# Reading a redoxin-fold interface through mutations in a four-helix minibinder

The target is a redoxin family protein from an Actinomycetes bacterium, possibly one domain of it. Proteins of this family typically do redox chemistry through cysteines.

Target sequence: MYRKFLKSAIVLTVFYFNSTPLFSAVVGNDMPICKITPLGETTSEELQKYKGQVIYVDFWASWCVPCMHSFPFLNEMHEQLKEKGLQIVAINMDENLEDAKAFLEKIPAKFKVVTDASTTAQCAKDFDVTAMPSSYLIDRKGIIHKVHLGFRSEDTNILRTEVEKLLSQK

The site is mostly loops. W63 and C64 sit beside P66, the stretch V129 to M132 forms the middle, and M93, E95 and T120 to K125 lie to one side. Strand residues H148 and L149 lead into G150, F151 and R152 on the other side, while F15, L22 and F23 add a greasy patch.

The binder is a 68-residue minibinder with four helices.

Starting design: EISKEEYLKFMKNYTEFYNKYQDAFYSGDDEELSLDLEKFIQTLSEEDQRLMRRFMRKFMFQRLEQQQ

In silico complex, binder last:
């Protein structure tokens, strides 16, 4: 049956290493180096500048329907937790920035919205983003503590609890 | 090397898969998820099928590398 064959073939190829990334976005690892450009600006910065804060990285695009539902939650967390050391960074993945701007007119962001400064989507590649939204909870030392794929309303309590846990740490 | 355009096309398709088969993902049944993924891939154009399989192999290897 194709079911058993497909799974077995995947297992047989499991020891093949990808030599491309410097870092893998795995819980327990350092966050990847990621150059970002704030939306509407031309000067890039590194995501790493926010070490010392708890960093919530959110990869999103205008075609991402669950992103419309996650942004109100992110706005609420930003408003409530920014003074406690939360930095939300929403990395836009649209090919055409006009689509991102149209999204933001409907669903305004109160947090930092940026683009990938690379021309190759290097931040998303190094974070191993597969679908949107994808969220990465990074502690004050720059260590990835949670990778969250997608967004459902049920996820808000778990995500907020993890952010507050990281904020309580020195 | 994977182009930005190819990567974004993969992400659009995988996001659609995730949204359509979300219950199987949260059940944690890897066999059910693998069957649903193959079913979804077969609905795509030939080009998008090749991209989907290429990226799935890449991410599978990266996860296994982390287990080492």
């Amino acid at each position: 049956m194709y079911r058993k064959f497909l799974k077995s073939a995947i297992v047989l190829t499991v020891f093949y290493f990808n030599s491309t990334p410097l870092f893998s976005a795995v819980v327990g690892n350092d966050m990847p180096i990621c150059k970002i450009t704030p939306l509407g600006e031309t000067t890039s910065e590194e995501l790493q500048k926010y070490k010392g804060q708890v960093i919530y990285v959110d990869f999103w695009a205008s075609w991402c329907v669950p992103c419309m539902h996650s942004f109100p939650f992110l706005n609420e967390m930003h408003e409530q937790l920014k003074e406690k050391g939360l930095q939300i960074v929403a990395i836009n993945m649209d090919e055409n920035l006009e689509d991102a701007k149209a999204f933001l007119e409907k669903i305004p962001a109160k947090f930092k919205v940026v683009t990938d400064a690379s021309t190759t989507a290097q931040c998303a590649k190094d974070f191993d983003v597969t679908a949107m939204p994808s969220s990465y909870l990074i502690d004050r030392k720059g260590i990835i503590h949670k990778v969250h794929l997608g967004f459902r309303s049920e996820d808000t309590n778990i995500l907020r609890t993890e952010v507050e846990k990281l904020l309580s740490q020195k | 090397e994977i182009s930005k355009e190819e990567y974004l096309k993969f992400m659009k398709n995988y996001t659609e898969f995730y949204n359509k088969y979300q219950d199987a993902f949260y059940s944690g049944d890897d066999e059910e998820l693998s069957l649903d993924l193959e079913k979804f891939i077969q609905t795509l154009s030939e080009e998008d099928q090749r991209l989907m399989r290429r990226f799935m192999r890449k991410f599978m290897f990266q996860r296994l590398e982390q287990q080492q």

In the starting model, binder helix 1 did most of the work. Y7, M11, T15 and Y18 ran along the target's loops, with Y26 on helix 2 and F59 on helix 4 adding contacts. Every structure and every binding outcome below was computed from modelled interfaces; none was measured. Each mutant is compared with the working design, meaning the best one so far.

## 1. M11R and Y14S

Assuming the binder acquired M11R and Y14S, its complex with the target was predicted to be far less stable. The working design stayed as it was. Both positions are on helix 1. M11 had packed against target V129, T130 and M132, and Y14 against T130 and A131. The model gave no trustworthy placement for the new side chains, so their contacts can't be read. A likely factor is that arginine put a charge where an uncharged side chain had sat, but the mutations came as a pair.

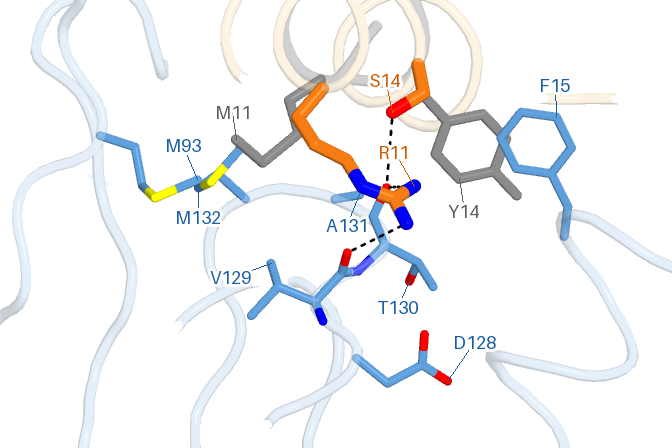
Close-up of M11R and Y14S, with old side chains in gray, new ones in orange and target residues, including V129, T130, A131 and M132, in blue. Only one of the repeated predictions is pictured each time, with dashes for its possible hydrogen bonds; the text goes by what most predictions agree on, which may be fewer bonds.

## 2. I2N and F59M

The I2N and F59M variant's affinity for the target was estimated to be close to that of the working design, which was kept. I2, in the N-terminal loop, used its backbone to hydrogen-bond target K125, and N2 did the same. That fits a contact that doesn't depend on the side chain. On helix 4, F59 had packed on T130; M59 kept that and added target Y16. The pose shifted, bringing binder L33, S34 and M56 against target F17, T13 and Y16.

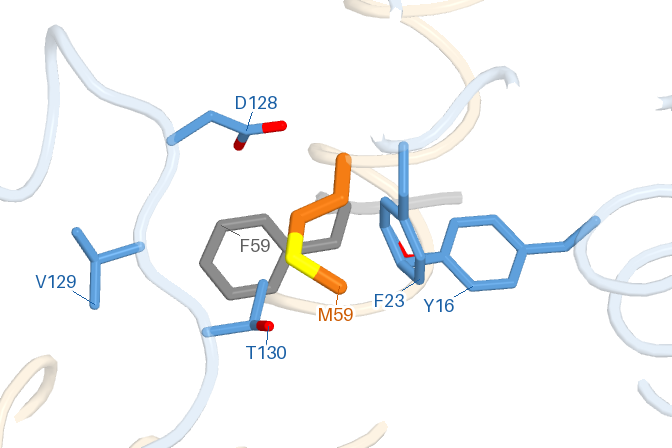
Close-up of F59M, with target residues Y16, F23 and T130 among those drawn.

## 3. E31R and E65L

Mutant: E31R and E65L; predicted classification: affinity-neutral. Neither mutation was carried forward. E31, on helix 3, had no steady target contact, and neither did R31. E65, on helix 4, had none either, while L65 packed on target V26, a sensible greasy pairing. The pose moved, and binder K58 formed a salt bridge with target D128. The contacts don't show why these additions brought no predicted gain.

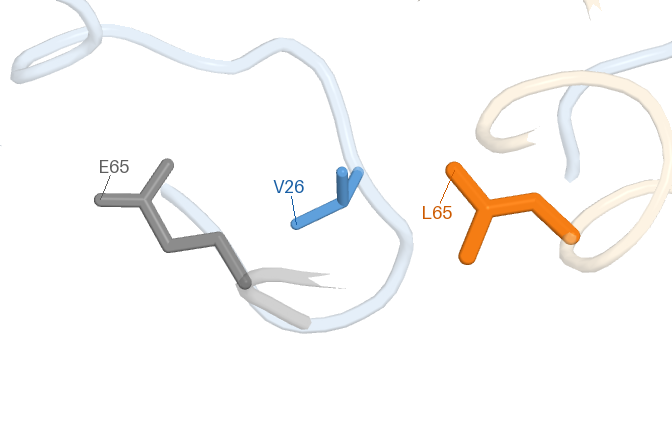
Close-up of E65L, the old binder laid onto the new pose, with target V26 drawn.

## 4. F59N and Q66V

When F59N and Q66V were put into the binder, affinity for the target was predicted to hold. The working design didn't change. N59 lost the packing F59 had made on target T130. At the far end of helix 4, Q66 had only grazed target D128, and V66 only grazed V14. Binder Y18 also let go of G150 as the pose shifted. One inference is that F59's single packing contact mattered little in this pose.

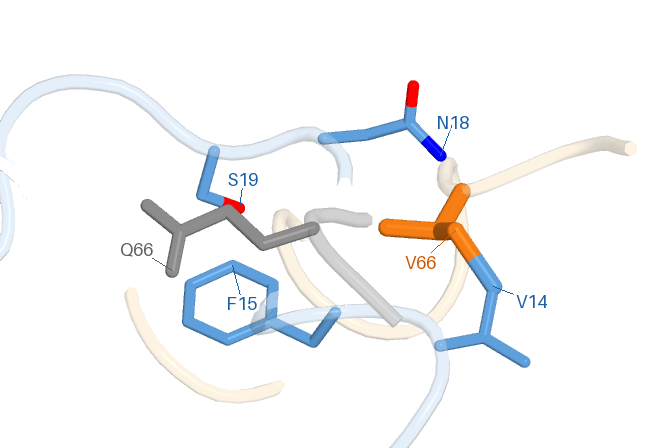
Close-up of Q66V, the old binder laid onto the new pose, with target V14, F15, N18 and S19 drawn.

## 5. S3Q and Y7F

Assuming the binder acquired S3Q and Y7F, the complex was predicted to be less stable, and the working design stood. Y7, on helix 1, had packed on target A121, A124 and K125 while its side chain hydrogen-bonded the backbone of A124 and V129. F7 kept all the packing but lost both hydrogen bonds, since phenylalanine has no hydroxyl. That probably contributed. S3Q only grazed K125, as S3 had, though its share can't be separated. A new salt bridge from binder D23 to target R152 came with the shifted pose, while L8 lost M93.

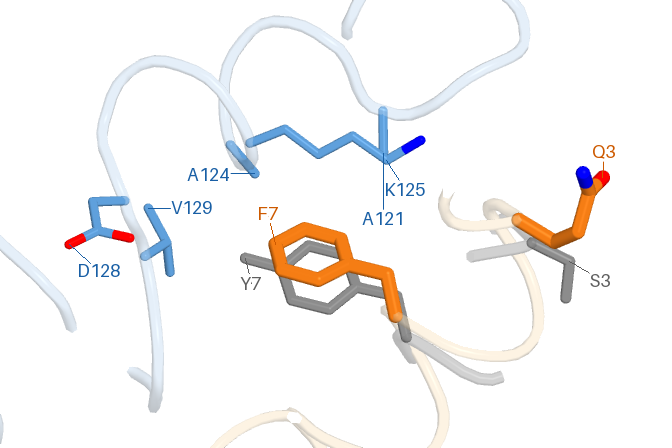
Close-up of Y7F and S3Q, with target A121, A124, K125 and V129 among the residues drawn.

## 6. K12R and E31R

The K12R and E31R variant's affinity was estimated to be close to that of the working design, which remained in place. K12, on helix 1, had packed on target W63, and R12 did too. Both are long and positively charged, so the swap was probably mild. Position 31 again had no steady contact before or after. With the shifted pose, binder D23 paired with target R152 and M60 reached F15.

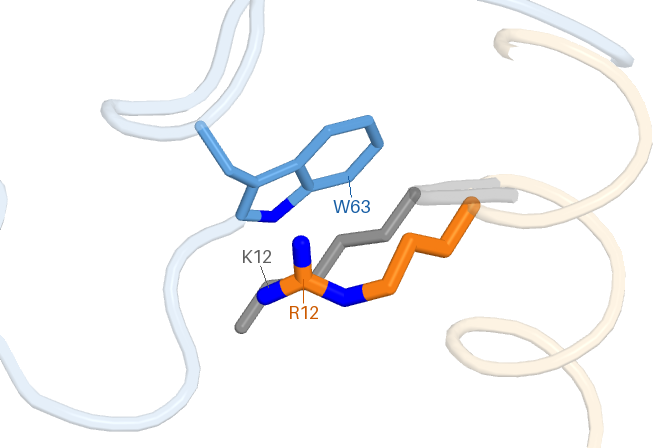
Close-up of K12R, with target W63 drawn.

## 7. E5K and Y14A

Mutant: E5K and Y14A; predicted classification: strongly affinity-enhancing. Both mutations were carried forward into a new working design. Position 5, on helix 1, only grazed target E95 before and after, but lysine's positive charge should suit that glutamate better than the original negative one. Y14 had packed on target T130 and A131; A14 merely brushed them. As the pose shifted, binder Y18 swapped its contacts with L149 for packing on P66 and A131 and a side-chain hydrogen bond to the backbone of M132. Y7 lost A121. Nothing here isolates either mutation's share.

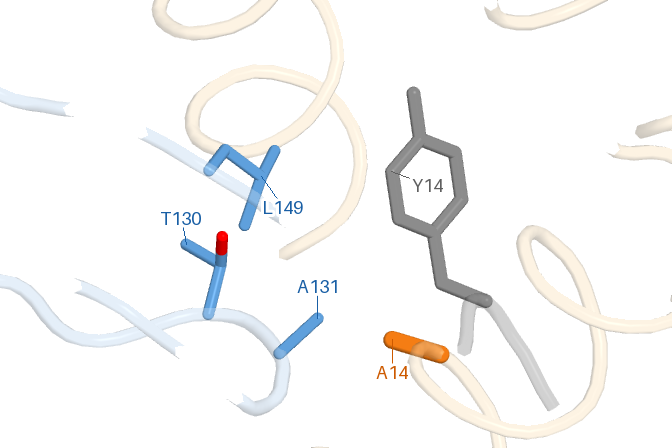
Close-up of Y14A, with target T130, A131 and L149 drawn.

## 8. K4F and L8T

When K4F and L8T were put into the binder, affinity for the target was predicted to hold, so the working design was retained. On helix 1, K4 had packed on target T120 and A121, and L8 on M93 and E95. F4 moved over to M93 and E95, while T8 packed on W63. Perhaps F4 made up for what L8 gave up. Elsewhere, Y7 regained A121 and M11 lost V129.

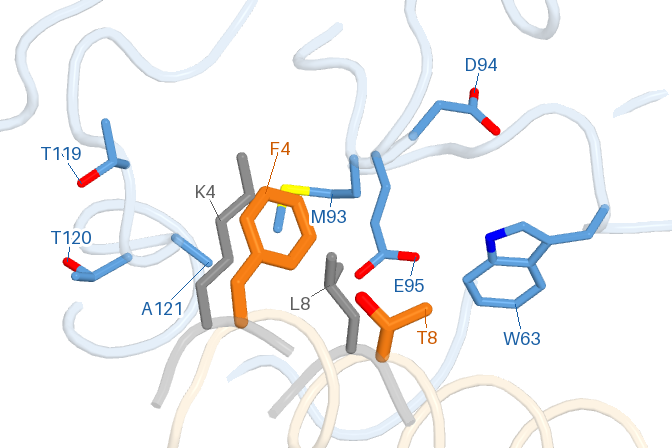
Close-up of K4F and L8T, with target W63, M93, E95, T120 and A121 among the residues drawn.

## 9. M11V and R57Y

Assuming the binder acquired M11V and R57Y, the complex was predicted to be more stable. Both mutations joined the working design. V11 packed on target T130, A131 and M132, giving up V129 but staying nonpolar. On helix 4, R57 had made no steady contact, whereas Y57 packed on target F15 and L22. That new aromatic packing is a plausible source of the gain, though the pair wasn't separated. Y7 also picked up A121, and Y18's hydrogen bond moved from the backbone of M132 to that of F151.

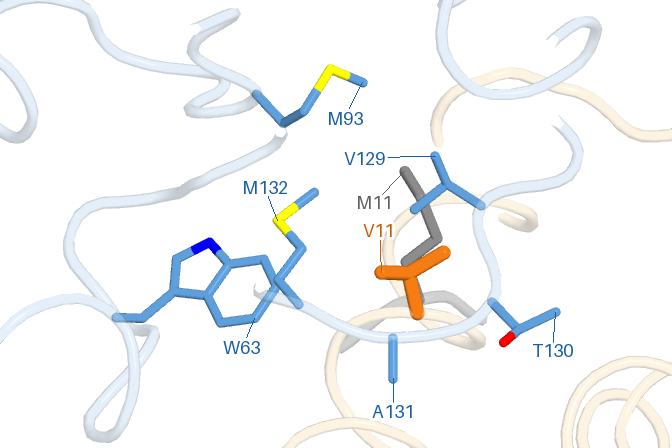
Close-up of M11V, with target V129, T130, A131 and M132 among the residues drawn.

## 10. S3Q and K4Y

The S3Q and K4Y variant's affinity was estimated to be far lower than that of the working design, which was kept. Locally this is hard to explain: Q3 lost only a light touch on target K125, and Y4 packed on T120 and A121, where K4 had packed on T120 alone. The larger change was a shifted pose. Binder Y18 lost P66, F25 lost L149 and K58 lost F23. New contacts from Q22 to R152, R54 to D128 and F55 to T130 evidently didn't compensate in the prediction.

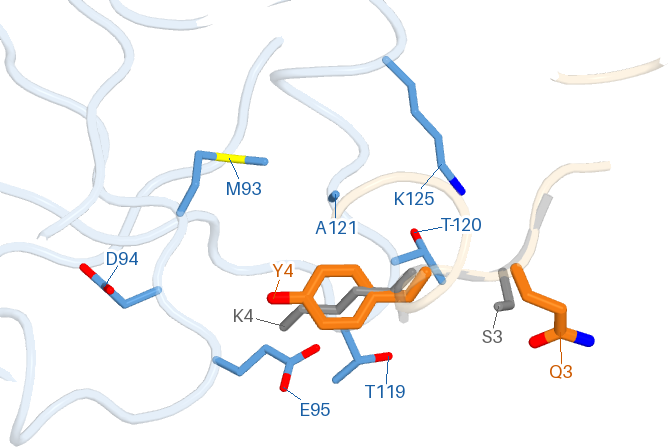
Close-up of K4Y and S3Q, with target T120, A121 and K125 among the residues drawn.

## 11. V11H and E31W

Mutant: V11H and E31W; predicted classification: strongly affinity-reducing. The working design was unchanged. V11 had packed on target T130, A131 and M132. H11 packed on V129 and M132, and its side chain hydrogen-bonded the backbone of T130. Even so, a polar ring probably suits this spot less well than valine. W31 packed on target R3 and K7, contacts E31 never had, so its part in the loss is unclear. Y7 lost A121 as well.

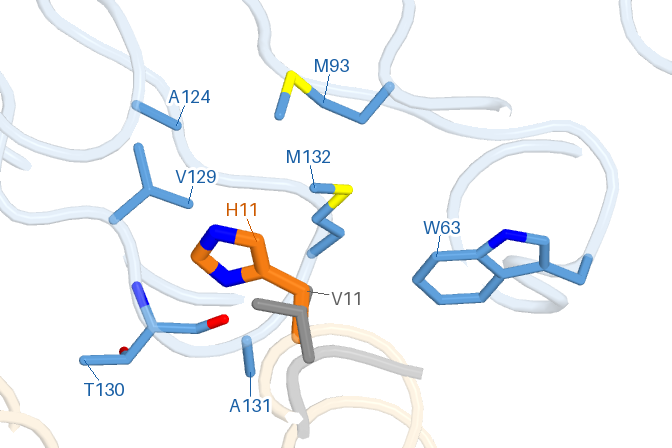
Close-up of V11H, with target V129, T130, A131 and M132 among the residues drawn.

## 12. E31S and F61H

When E31S and F61H were put into the binder, affinity for the target was predicted to fall sharply. Neither was kept. S31 just grazed target K7. F61, on helix 4, had packed on target F15 and F23, and H61 had no steady contact at all. Histidine is more polar than phenylalanine, which likely fits that greasy pair poorly. The pose shifted too, costing Y18 its contacts with P66 and the F151 backbone, and F25 its packing on L149.

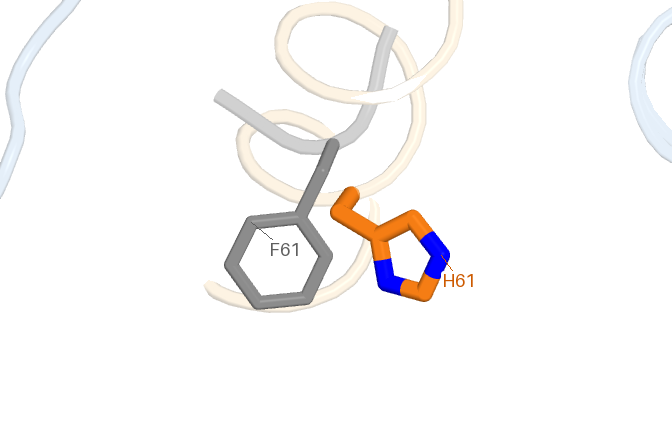
Close-up of F61H, the old binder laid onto the new pose, with no target residue close enough to be drawn.

## 13. L8T and F25M

Assuming the binder acquired L8T and F25M, the complex was predicted to be far less stable, and the working design was left alone. L8 had packed on target E95; T8 touched nothing steadily. F25, on helix 2, had packed on L149, which M25 only grazed. L8T had been tolerated alongside K4F in the earlier working design, so F25M is a suspect, not a proven cause. Losing an aromatic ring beside L149 may have hurt. Y18 also lost P66, and Q66 lost H148.

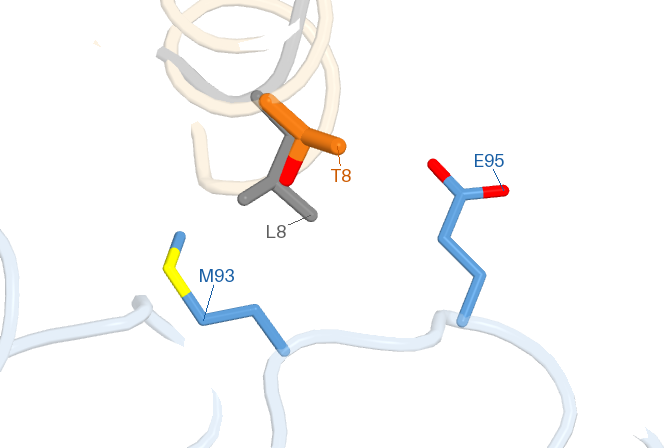
Close-up of L8T, with target M93 and E95 drawn.

## 14. K4H and K12F

The K4H and K12F variant's affinity was estimated to be close to that of the working design, which carried on unaltered. H4 still packed on target T120, and its side chain added a hydrogen bond to the backbone of A121. F12 packed on W63, as K12 had. An aromatic ring against tryptophan is reasonable chemistry, and the preserved packing fits an even result.

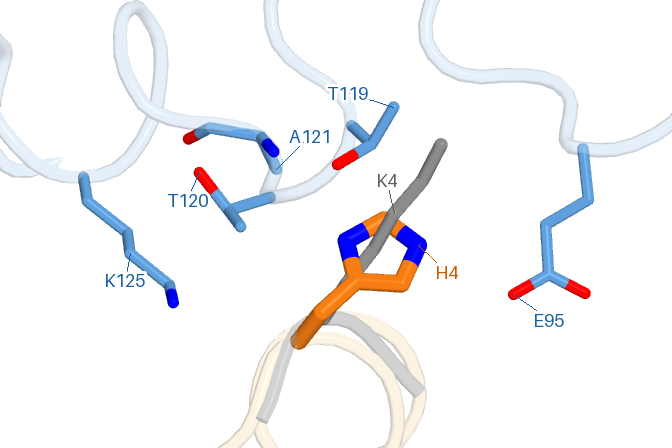
Close-up of K4H, with target T120 and A121 among the residues drawn.

## 15. K58D and F61Y

Mutant: K58D and F61Y; predicted classification: strongly affinity-reducing. The working design was retained. Both positions are on helix 4. K58 had packed on target F23, and F61 on F15 and F23; D58 and Y61 had no steady contact with the target. The added polarity of tyrosine's hydroxyl may have counted against it here, but the charge reversal at 58 is mixed in. Y18 also lost P66 and the F151 backbone, and F59 lost A131.

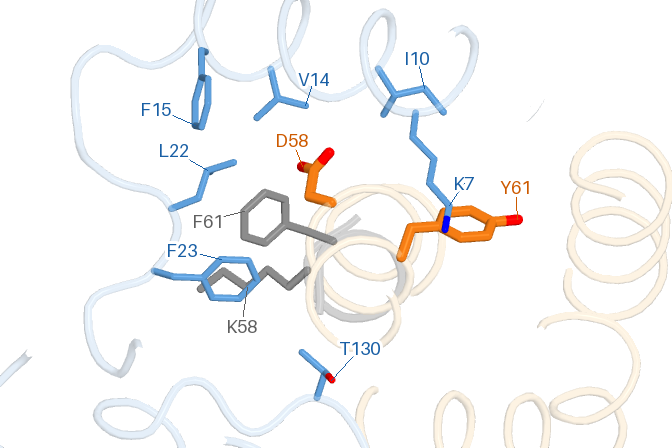
Close-up of K58D and F61Y, with target F15, L22 and F23 among the residues drawn.

## 16. K4L and L35F

When K4L and L35F were put into the binder, affinity for the target was predicted to hold, and the working design was kept. L4 packed on target T120 and A121, a small extension of K4's contact with T120. Position 35, on helix 3, had no steady contact either way. Y57 gained V14 and N18. Position 4 probably sits where several side-chain types can lie against the target.

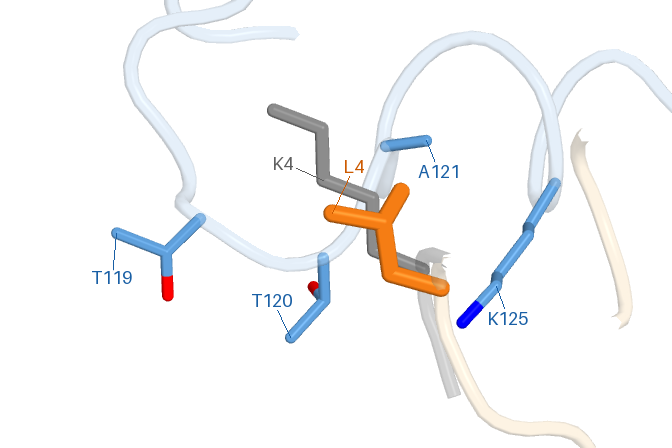
Close-up of K4L, with target T120 and A121 among the residues drawn.

## 17. Y18G and Q62A

Assuming the binder acquired Y18G and Q62A, the complex was predicted to be less stable. Neither mutation was kept. Y18 had packed on target P66 and G150 and hydrogen-bonded the F151 backbone; G18 did none of this. On helix 4, Q62 had hydrogen-bonded T130 and the D128 backbone, while A62 just brushed T130. Glycine and alanine have no polar side-chain group to replace those bonds, a likely reason for the loss. Binder Y26 did take up G150 and the F151 backbone.

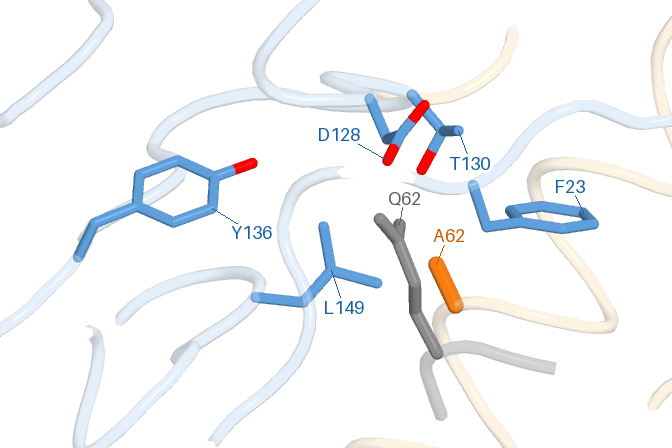
Close-up of Q62A, with target D128, T130 and L149 among the residues drawn.

## 18. F25A and Q62P

The F25A and Q62P variant's affinity was estimated to be far lower than that of the working design, which again stood. A25 lost the packing on target L149, and P62 lost every contact Q62 had made with D128 and T130. Proline also tends to disrupt helices, which may have added to the damage on helix 4. The pose shifted, and Y18 lost P66 and the F151 backbone while K58 lost F23.

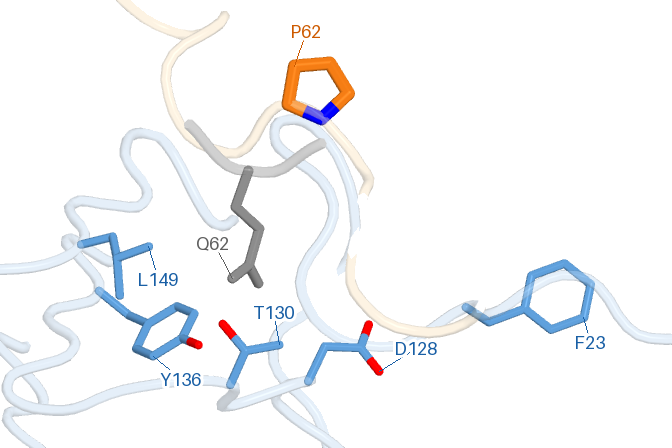
Close-up of Q62P, with target D128, T130 and L149 among the residues drawn.

## What this target wants from a binder

The best design overall was the one carrying E5K, Y14A, M11V and R57Y, predicted to bind far better than the starting design.

Final design: EISKKEYLKFVKNATEFYNKYQDAFYSGDDEELSLDLEKFIQTLSEEDQRLMRRFMYKFMFQRLEQQQ

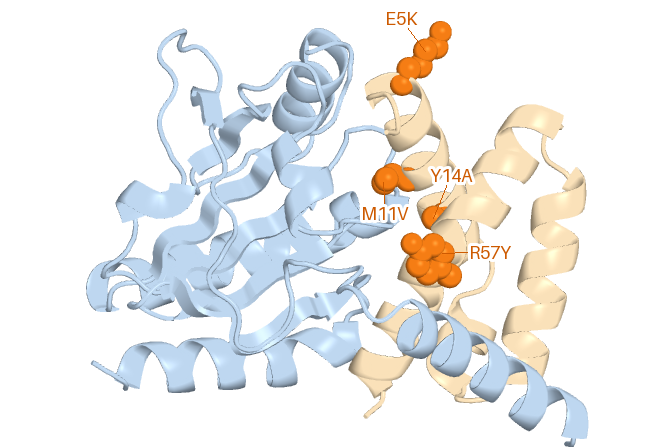
The whole final complex, target in pale blue and binder in pale orange, with the side chains that differ from the start as orange spheres.

The predictions favor a nonpolar side chain at position 11, against target T130 to M132. Methionine and valine both served, while arginine and histidine appeared in mutants that fell far behind. They also favor tyrosine at 7 and 18, where the ring packs and the hydroxyl reaches target backbone, and glutamine at 62, which bonds near D128 and T130.

On the greasy side, phenylalanine at 61 looks valuable against F15 and F23, since neither histidine nor tyrosine held that contact. Tyrosine at 57 extends the patch. Phenylalanine at 25 belongs beside L149; methionine and alanine both came with large predicted losses. These readings stay tentative, because every mutation arrived with a partner.

Other positions are more forgiving. Position 12 accepted lysine, arginine or phenylalanine against W63. Position 4 accepted histidine and leucine, and phenylalanine in an earlier background, though tyrosine alongside S3Q did badly. Lysine at 5 and alanine at 14 arrived together in a large predicted gain, so neither can claim it alone.

What to avoid, on these predictions, is charge or extra polarity in the greasy contacts, the loss of side chains that hydrogen-bond the target's loops, and proline within helix 4. New contacts alone are a poor guide: several mutants gained some and were still predicted to bind worse.